# Redesigning a nanobody against an Acinetobacter DUF7668 protein

The target was a DUF7668 domain-containing protein from Acinetobacter.

Target sequence: MNDNLKSLYDEGPQAIPSIWRNTIFEIVEACKNYDIGSYNQIKGIVSIDTDNFEEIISDINTYGEFLISLPDQTWESSQCIWKGDSCWHVFIDLFTISEGKSDLILFLTVEIDKNNSFSFNVNNFYVP

Starting nanobody, numbered sequentially along the chain: EVQLVESGGGLVQAGGSLRLSCVASGITLGNNLMAWYRQPPGNERDWVATIQFGRTKYADSVKGRFTVSRDNAKNTLYLQMNSLEPEDTATYYCWDDNNGIWGQGTLVTVSS

All structures and outcomes here were predicted by a model, not measured in the lab.

## Phe53Tyr

The first candidate added a hydroxyl to Phe53 in CDR2, the nanobody's second binding loop. The model could not place the starting design reliably on the target, so this residue had no known partners. The candidate ranked lower than the start and was dropped. Its placement was also uncertain, leaving no contacts to explain the result.

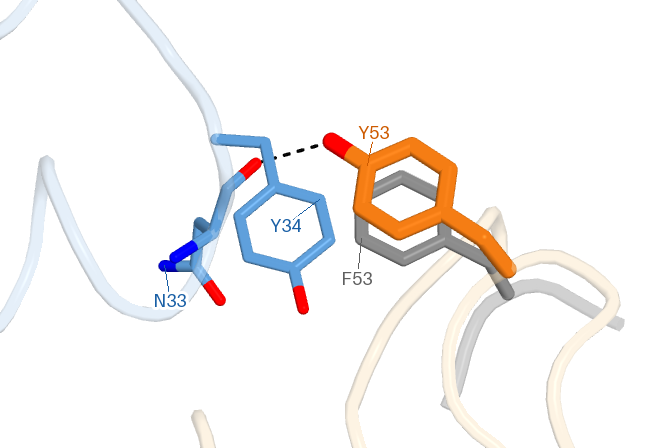
Phe53Tyr near target Asn33 and Tyr34, with the old side chain in gray, the new one in orange and target residues in blue. The close-ups each come from a single predicted structure, whose polar contacts are dashed; the text follows the consensus of the predictions, so the two can differ.

## Thr56Ser

This change removed a methyl group from Thr56, another CDR2 residue with no established contacts. The result was inferior to the start by the score. It still lacked a dependable binding position, so the cause was unclear.

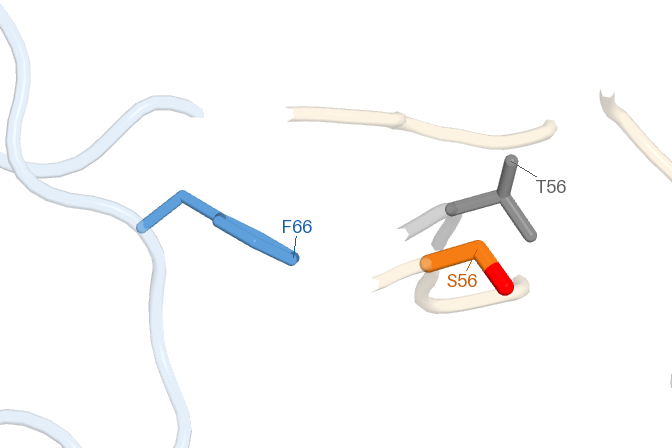
Thr56Ser beside target Phe66.

## Leu33Pro

In CDR1, proline replaced Leu33, whose partners were likewise unknown. The modelled interaction got stronger, and this became the best design so far. The nanobody now had a well-defined position, with its Pro33 resting against target Lys32. Proline's ring restricts the backbone, so it may have steadied the loop while offering a compact surface to the hydrocarbon part of the lysine.

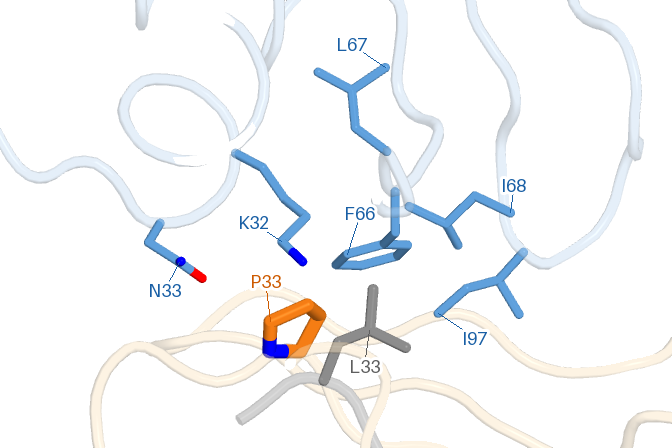
Leu33Pro among target residues including Lys32, Asn33 and Phe66.

## Arg55Ile

With Pro33 in place, isoleucine was tried at Arg55 in CDR2. The arginine had hydrogen-bonded to target Tyr34 and Asn61 and lain against Asn61 and Phe66. This candidate was predicted to bind far worse and could no longer be placed with confidence. A short, nonpolar side chain cannot make those hydrogen bonds, which probably helped anchor the loop.

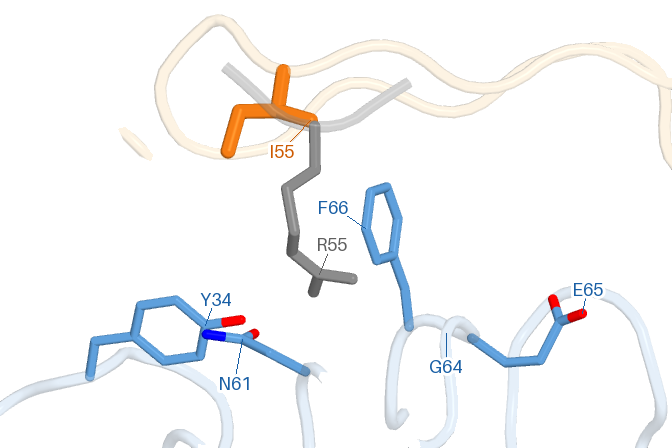
Arg55Ile near target Tyr34, Asn61 and Phe66.

## Arg55Gly

Glycine at the same position removed the whole side chain that had reached target Tyr34, Asn61 and Phe66. The candidate ranked far lower, again without a reliable placement. Since both a branched residue and the smallest one fared badly, the likely problem was the loss of arginine's reach and hydrogen bonds. Arg55 stayed.

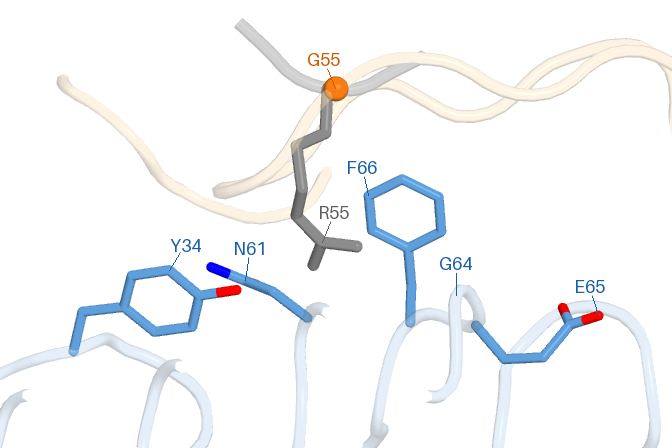
Arg55Gly laid onto the earlier design's pose, near target Tyr34, Asn61 and Phe66.

## Pro33Ser and Asn98Glu

Serine replaced the nanobody's Pro33, which had touched target Lys32. In CDR3, glutamate replaced Asn98, which had hydrogen-bonded to target Lys32 and Asn33. By the model, the pair made the nanobody much less likely to bind, and no trustworthy complex emerged. A looser CDR1 or disrupted CDR3 hydrogen bonds could have been responsible, but the two effects could not be separated.

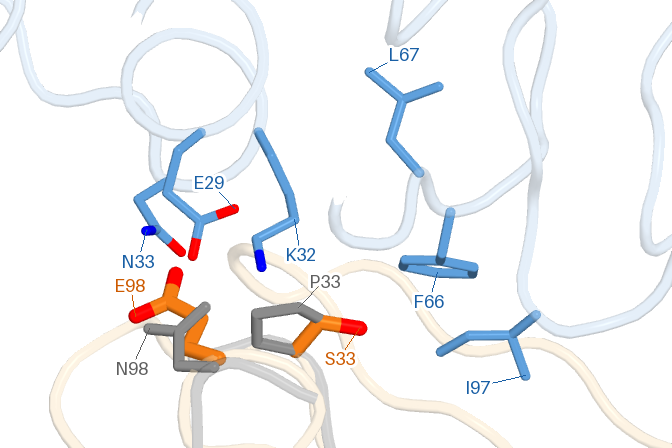
Pro33Ser and Asn98Glu laid onto the earlier design's pose, near target Glu29, Lys32 and Asn33.

## Thr50Ala

Thr50 in CDR2, which sat against target Phe66, was trimmed to alanine. The modelled interaction got much stronger, and Ala50 joined Pro33 in the best design so far.

Alanine touched both Phe66 and Ile97 of the target. Elsewhere, nanobody Phe53 met target Asn33 and nanobody Lys57 gained a hydrogen bond to the backbone of target Gly64, while nanobody Asn31 lost its contacts with target Asn33. Threonine's polar branch, held close to the backbone, may have suited this hydrophobic patch poorly, and removing it seems to have let the interface settle differently.

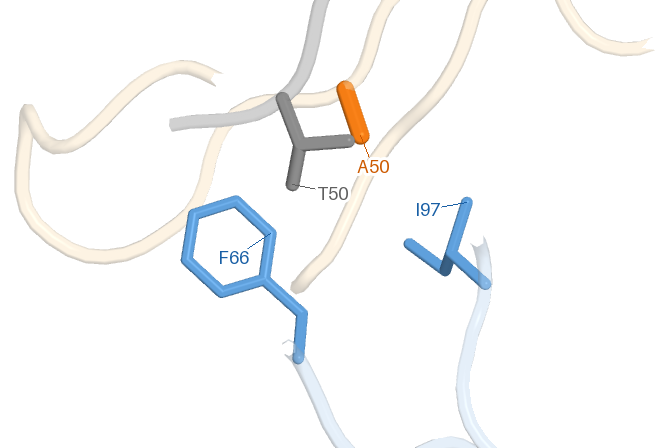
Thr50Ala beside target Phe66 and Ile97.

## Ala35Trp and Asp97Ile

Tryptophan replaced Ala35 in CDR1, which had touched target Ile97, and isoleucine replaced the nanobody's Asp97 in CDR3. That aspartate had formed a salt bridge with target Lys32, leaned on Ile68 and hydrogen-bonded to Ser69. The candidate was far inferior by the score, and the model could not settle on a position for it. Crowding by tryptophan and loss of the acid's polar contacts were both plausible causes.

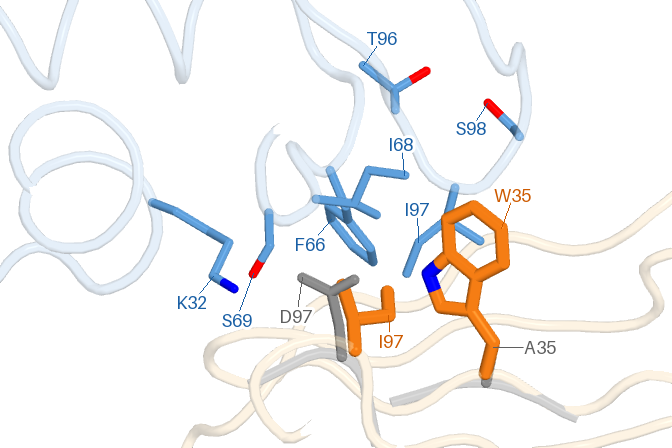
Ala35Trp and Asp97Ile laid onto the earlier design's pose, near target Lys32, Ser69 and Ile97.

## Phe53Leu and Arg55Phe

In CDR2, leucine replaced Phe53, which had rested on target Asn33 and Tyr34. Phenylalanine replaced Arg55, which had hydrogen-bonded to target Asn61 and touched Phe66. Together they ranked far lower than the best design so far.

Leu53 kept only the contact with target Tyr34, and Phe55 only that with Phe66, while nanobody Asp97 added packing against target Lys32. The missing hydrogen bond fitted the earlier results at position 55, though losing the ring at 53 could also have mattered.

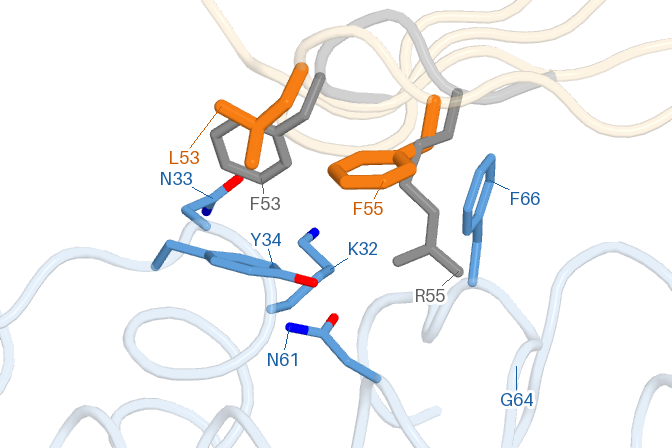
Phe53Leu and Arg55Phe near target Asn33, Tyr34, Asn61 and Phe66.

## Asp97Ser

Next, the nanobody's Asp97, partner to target Lys32, Ile68 and Ser69, was changed alone to serine. Predicted binding was far worse. Serine hydrogen-bonded to Lys32 and kept a bond from its own backbone to Ser69, but the salt bridge, the Ile68 contact and the other Ser69 bonds disappeared. A small neutral residue apparently could not replace the carboxylate, even with a new contact between nanobody Trp95 and target Ile97.

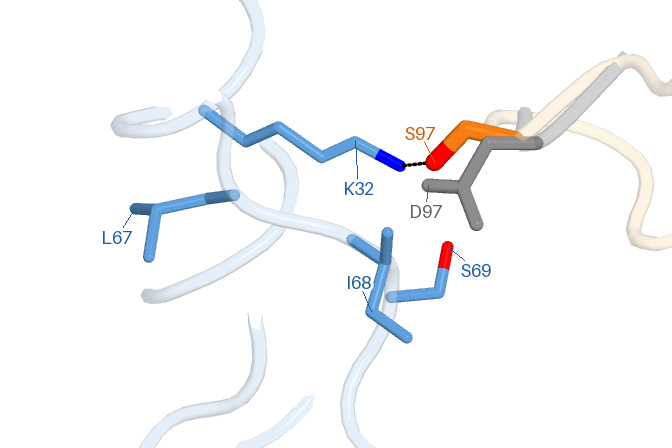
Asp97Ser with target Lys32, Leu67, Ile68 and Ser69.

## Leu29Ile and Gly54Asp

This candidate exchanged Leu29 in CDR1 for isoleucine and Gly54 in CDR2 for aspartate. Neither original residue had a consistent contact with the target. The pair ranked higher, and both changes were carried into the best design so far.

The new residues made no lasting contacts either, and nanobody Phe53 stopped touching target Asn33, so the contacts did not explain the gain. An effect on loop shape was possible, from either change or both.

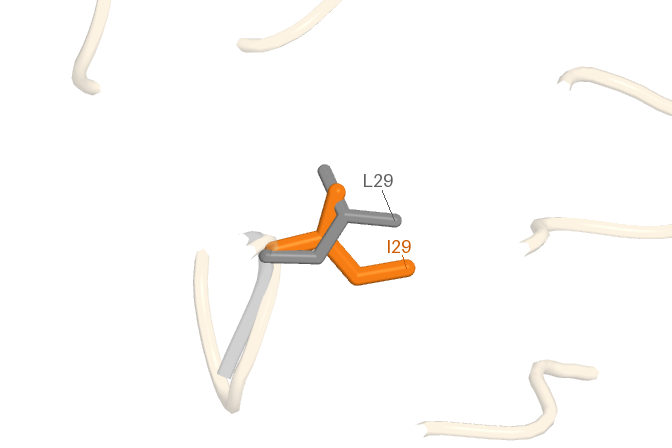
Leu29Ile, with no target residue close enough to be drawn.

## Phe53Leu

Leucine was now tried alone at nanobody Phe53, whose ring lay against target Tyr34. The modelled interaction got much weaker. Leucine still reached Tyr34, and nanobody Arg55 added packing against target Asn61, so no partner was lost. The quality of the contact may have mattered, since a flat aromatic ring can meet a tyrosine in ways leucine cannot. A ring alone was no guarantee, however, as tyrosine at 53 had ranked lower in the starting design.

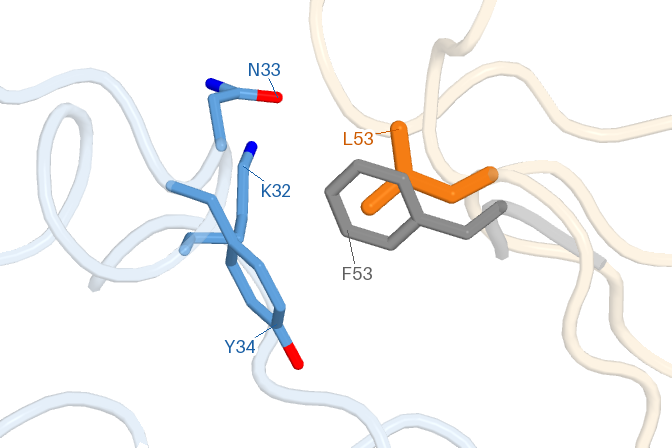
Phe53Leu with target Lys32, Asn33 and Tyr34.

## Asn98Asp

Asn98 in CDR3, hydrogen-bonded to target Lys32 and Asn33, became aspartate, which has a similar shape but a negative charge. The candidate was less likely to bind, by the model.

Asp98 formed a salt bridge with Lys32 and still bonded to Asn33, and nanobody Trp95 gained contacts with target Ile68 and Ile97. But the nanobody's Asp97 and Asp98 both sat near the negative target Glu29, and Asp97 lost its backbone's bond to target Ser69. Repulsion probably outweighed the new salt bridge.

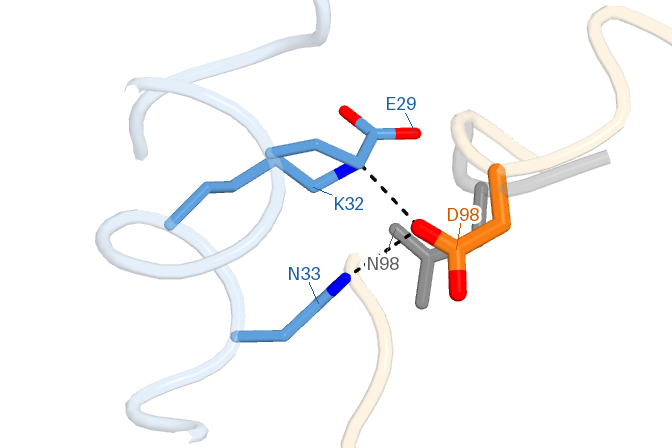
Asn98Asp with target Glu29, Lys32 and Asn33.

## Ala50Tyr and Gln52Ile

In CDR2, tyrosine replaced Ala50, which had touched target Phe66 and Ile97. Isoleucine replaced Gln52, which had touched Phe66 and hydrogen-bonded to the backbone of target Lys32. The pair was inferior by the score.

Tyr50 kept alanine's partners and Ile52 met target Tyr34 and Phe66, but glutamine's hydrogen bond was gone. Nanobody Ala35 left target Ile97, and nanobody Arg55 and Lys57 lost their bonds to target Asn61 and Gly64, respectively. In CDR3, Asp97 gained a backbone bond to target Lys32 but came near the like-charged Glu29. These scattered differences suggested a shifted interface, which either change could have caused.

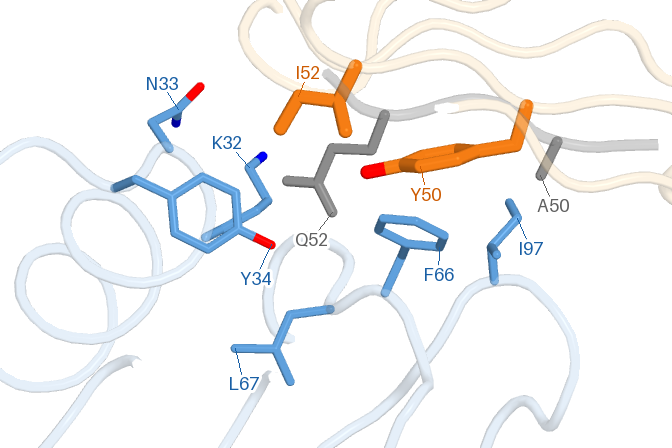
Ala50Tyr and Gln52Ile near target Lys32, Tyr34, Phe66 and Ile97.

## Asp97Glu

Glutamate lengthened the CDR3 acid that engaged target Lys32, Ile68 and Ser69. This candidate ranked lower. The salt bridge, the Ile68 contact and the side chain's bonds to Ser69 survived, but the bond from the nanobody's backbone to Ser69 did not. Nanobody Lys57 also stopped packing against target Glu65. Keeping the charge probably limited the damage, while the extra length seemed to disturb the fit.

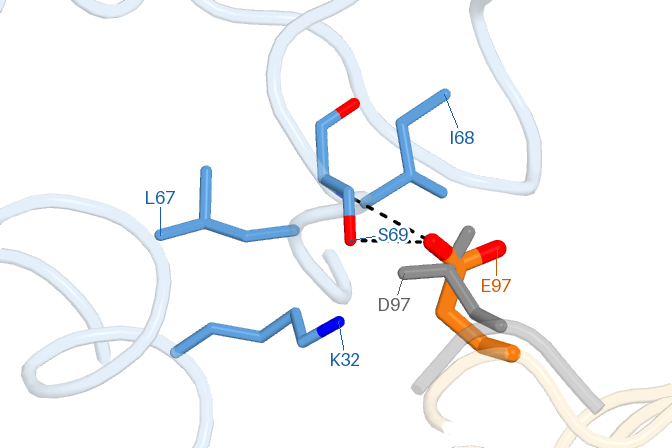
Asp97Glu beside target Lys32, Leu67, Ile68 and Ser69.

## Asp97Thr

Threonine put a neutral, branched side chain where nanobody Asp97 had paired with target Lys32 and contacted Ile68 and Ser69. It was predicted to bind much worse. Thr97 retained hydrogen bonding to Ser69 but lost Lys32 and Ile68. Nanobody Trp95 picked up a contact with Ile68, while nanobody Arg55 lost its bond to target Tyr34. As with serine, the missing charge was the likeliest cause.

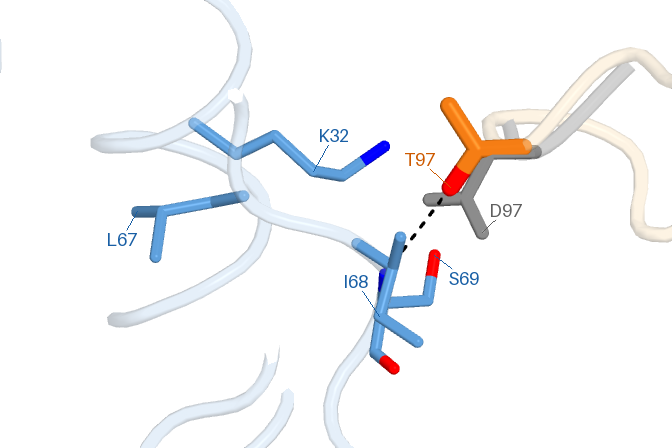
Asp97Thr near target Lys32, Leu67, Ile68 and Ser69.

## Asp97Phe

The same aspartate, with its salt bridge to target Lys32 and bonds to Ser69, was exchanged for phenylalanine. The candidate ranked far lower, and its position on the target became uncertain. A bulky nonpolar ring presumably had little to offer a site that favored a compact acid, and Asp97 stayed.

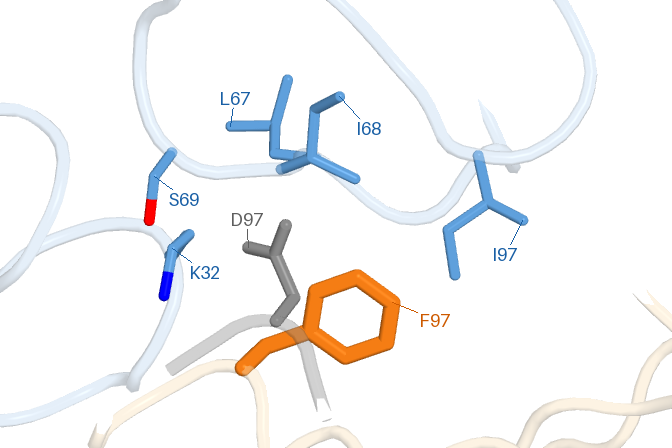
Asp97Phe among target residues including Lys32, Ile68 and Ser69.

## Thr56Leu

Thr56 in CDR2, which only grazed target Phe66, became leucine. The modelled interaction was essentially unchanged, and the best design so far kept threonine. Leucine made equally marginal contact with Phe66, so its extra hydrophobic surface probably went unused.

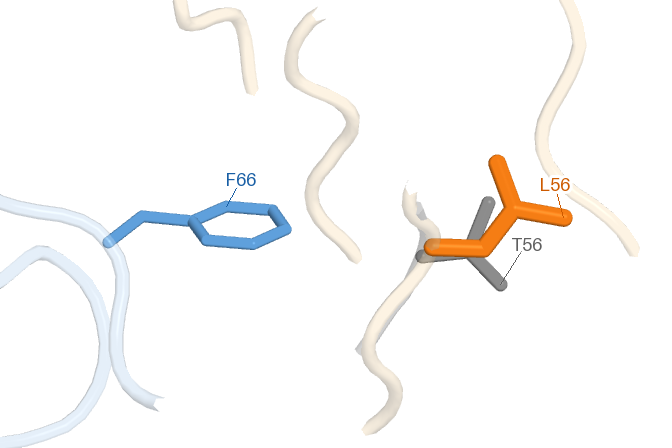
Thr56Leu beside target Phe66.

## Gln52Ser

Serine shortened Gln52, the CDR2 residue that had touched target Phe66 and bonded to the backbone of Lys32. The modelled interaction got weaker.

Serine still met Phe66 but lost the hydrogen bond, and nanobody Asp97 lost its backbone's bond to target Ser69. New packing, by nanobody Phe53 on target Asn33 and nanobody Trp95 on target Ile68 and Ile97, did not compensate. Glutamine's combination of length and a polar tip seemed to matter, as neither serine nor isoleucine reproduced its bond.

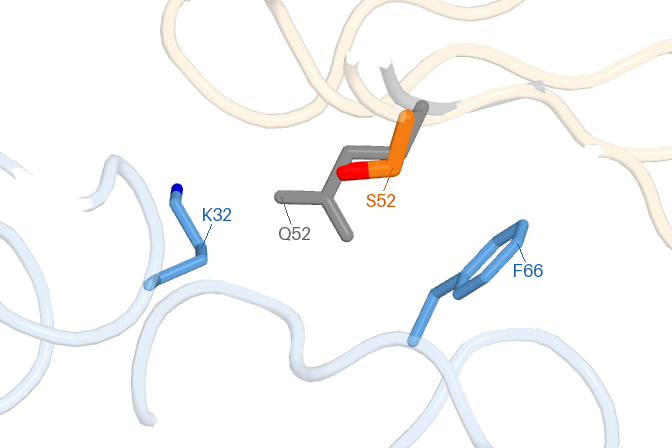
Gln52Ser with target Lys32 and Phe66.

## The final design

The best design overall carried Leu29Ile, Leu33Pro, Thr50Ala and Gly54Asp. It was predicted to bind far better than the start, with a confidently modelled interface.

Final sequence: EVQLVESGGGLVQAGGSLRLSCVASGITIGNNPMAWYRQPPGNERDWVAAIQFDRTKYADSVKGRFTVSRDNAKNTLYLQMNSLEPEDTATYYCWDDNNGIWGQGTLVTVSS

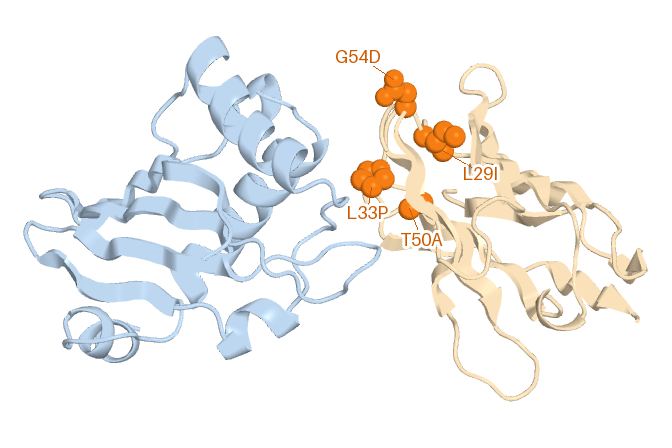
The whole final complex, with the target in pale blue, the nanobody in pale orange and side chains that differ from the start as orange spheres.

## What the predictions favored

Around target Lys32, the predictions favored precise polar chemistry. Nanobody position 97 did best with aspartate, which paired with the lysine and hydrogen-bonded to target Ser69. Glutamate ranked lower there, and neutral replacements far lower. Next door, neutral Asn98 was preferred to another acid, probably because target Glu29 lay close by. The nanobody's rigid Pro33 and long, polar Gln52 completed the contacts with Lys32.

At the hydrophobic patch of target Phe66 and Ile97, the model strongly preferred alanine to threonine at nanobody position 50. The nanobody's Ala35 and framework Trp47 also rested on Ile97, though the former was never changed alone and the latter was never changed at all.

Along CDR2, the predictions favored phenylalanine at 53 against target Tyr34, and arginine at 55 to hydrogen-bond with target Tyr34 and Asn61. Nanobody Lys57, also left untested, added a salt bridge to target Glu65 and a bond to the backbone of Gly64.

The changes to avoid, by the model, were removing the charge at 97, adding an acid at 98, replacing the phenylalanine at 53, and giving up the long polar side chains at 52 and 55. Extra packing elsewhere repeatedly failed to make up for those changes.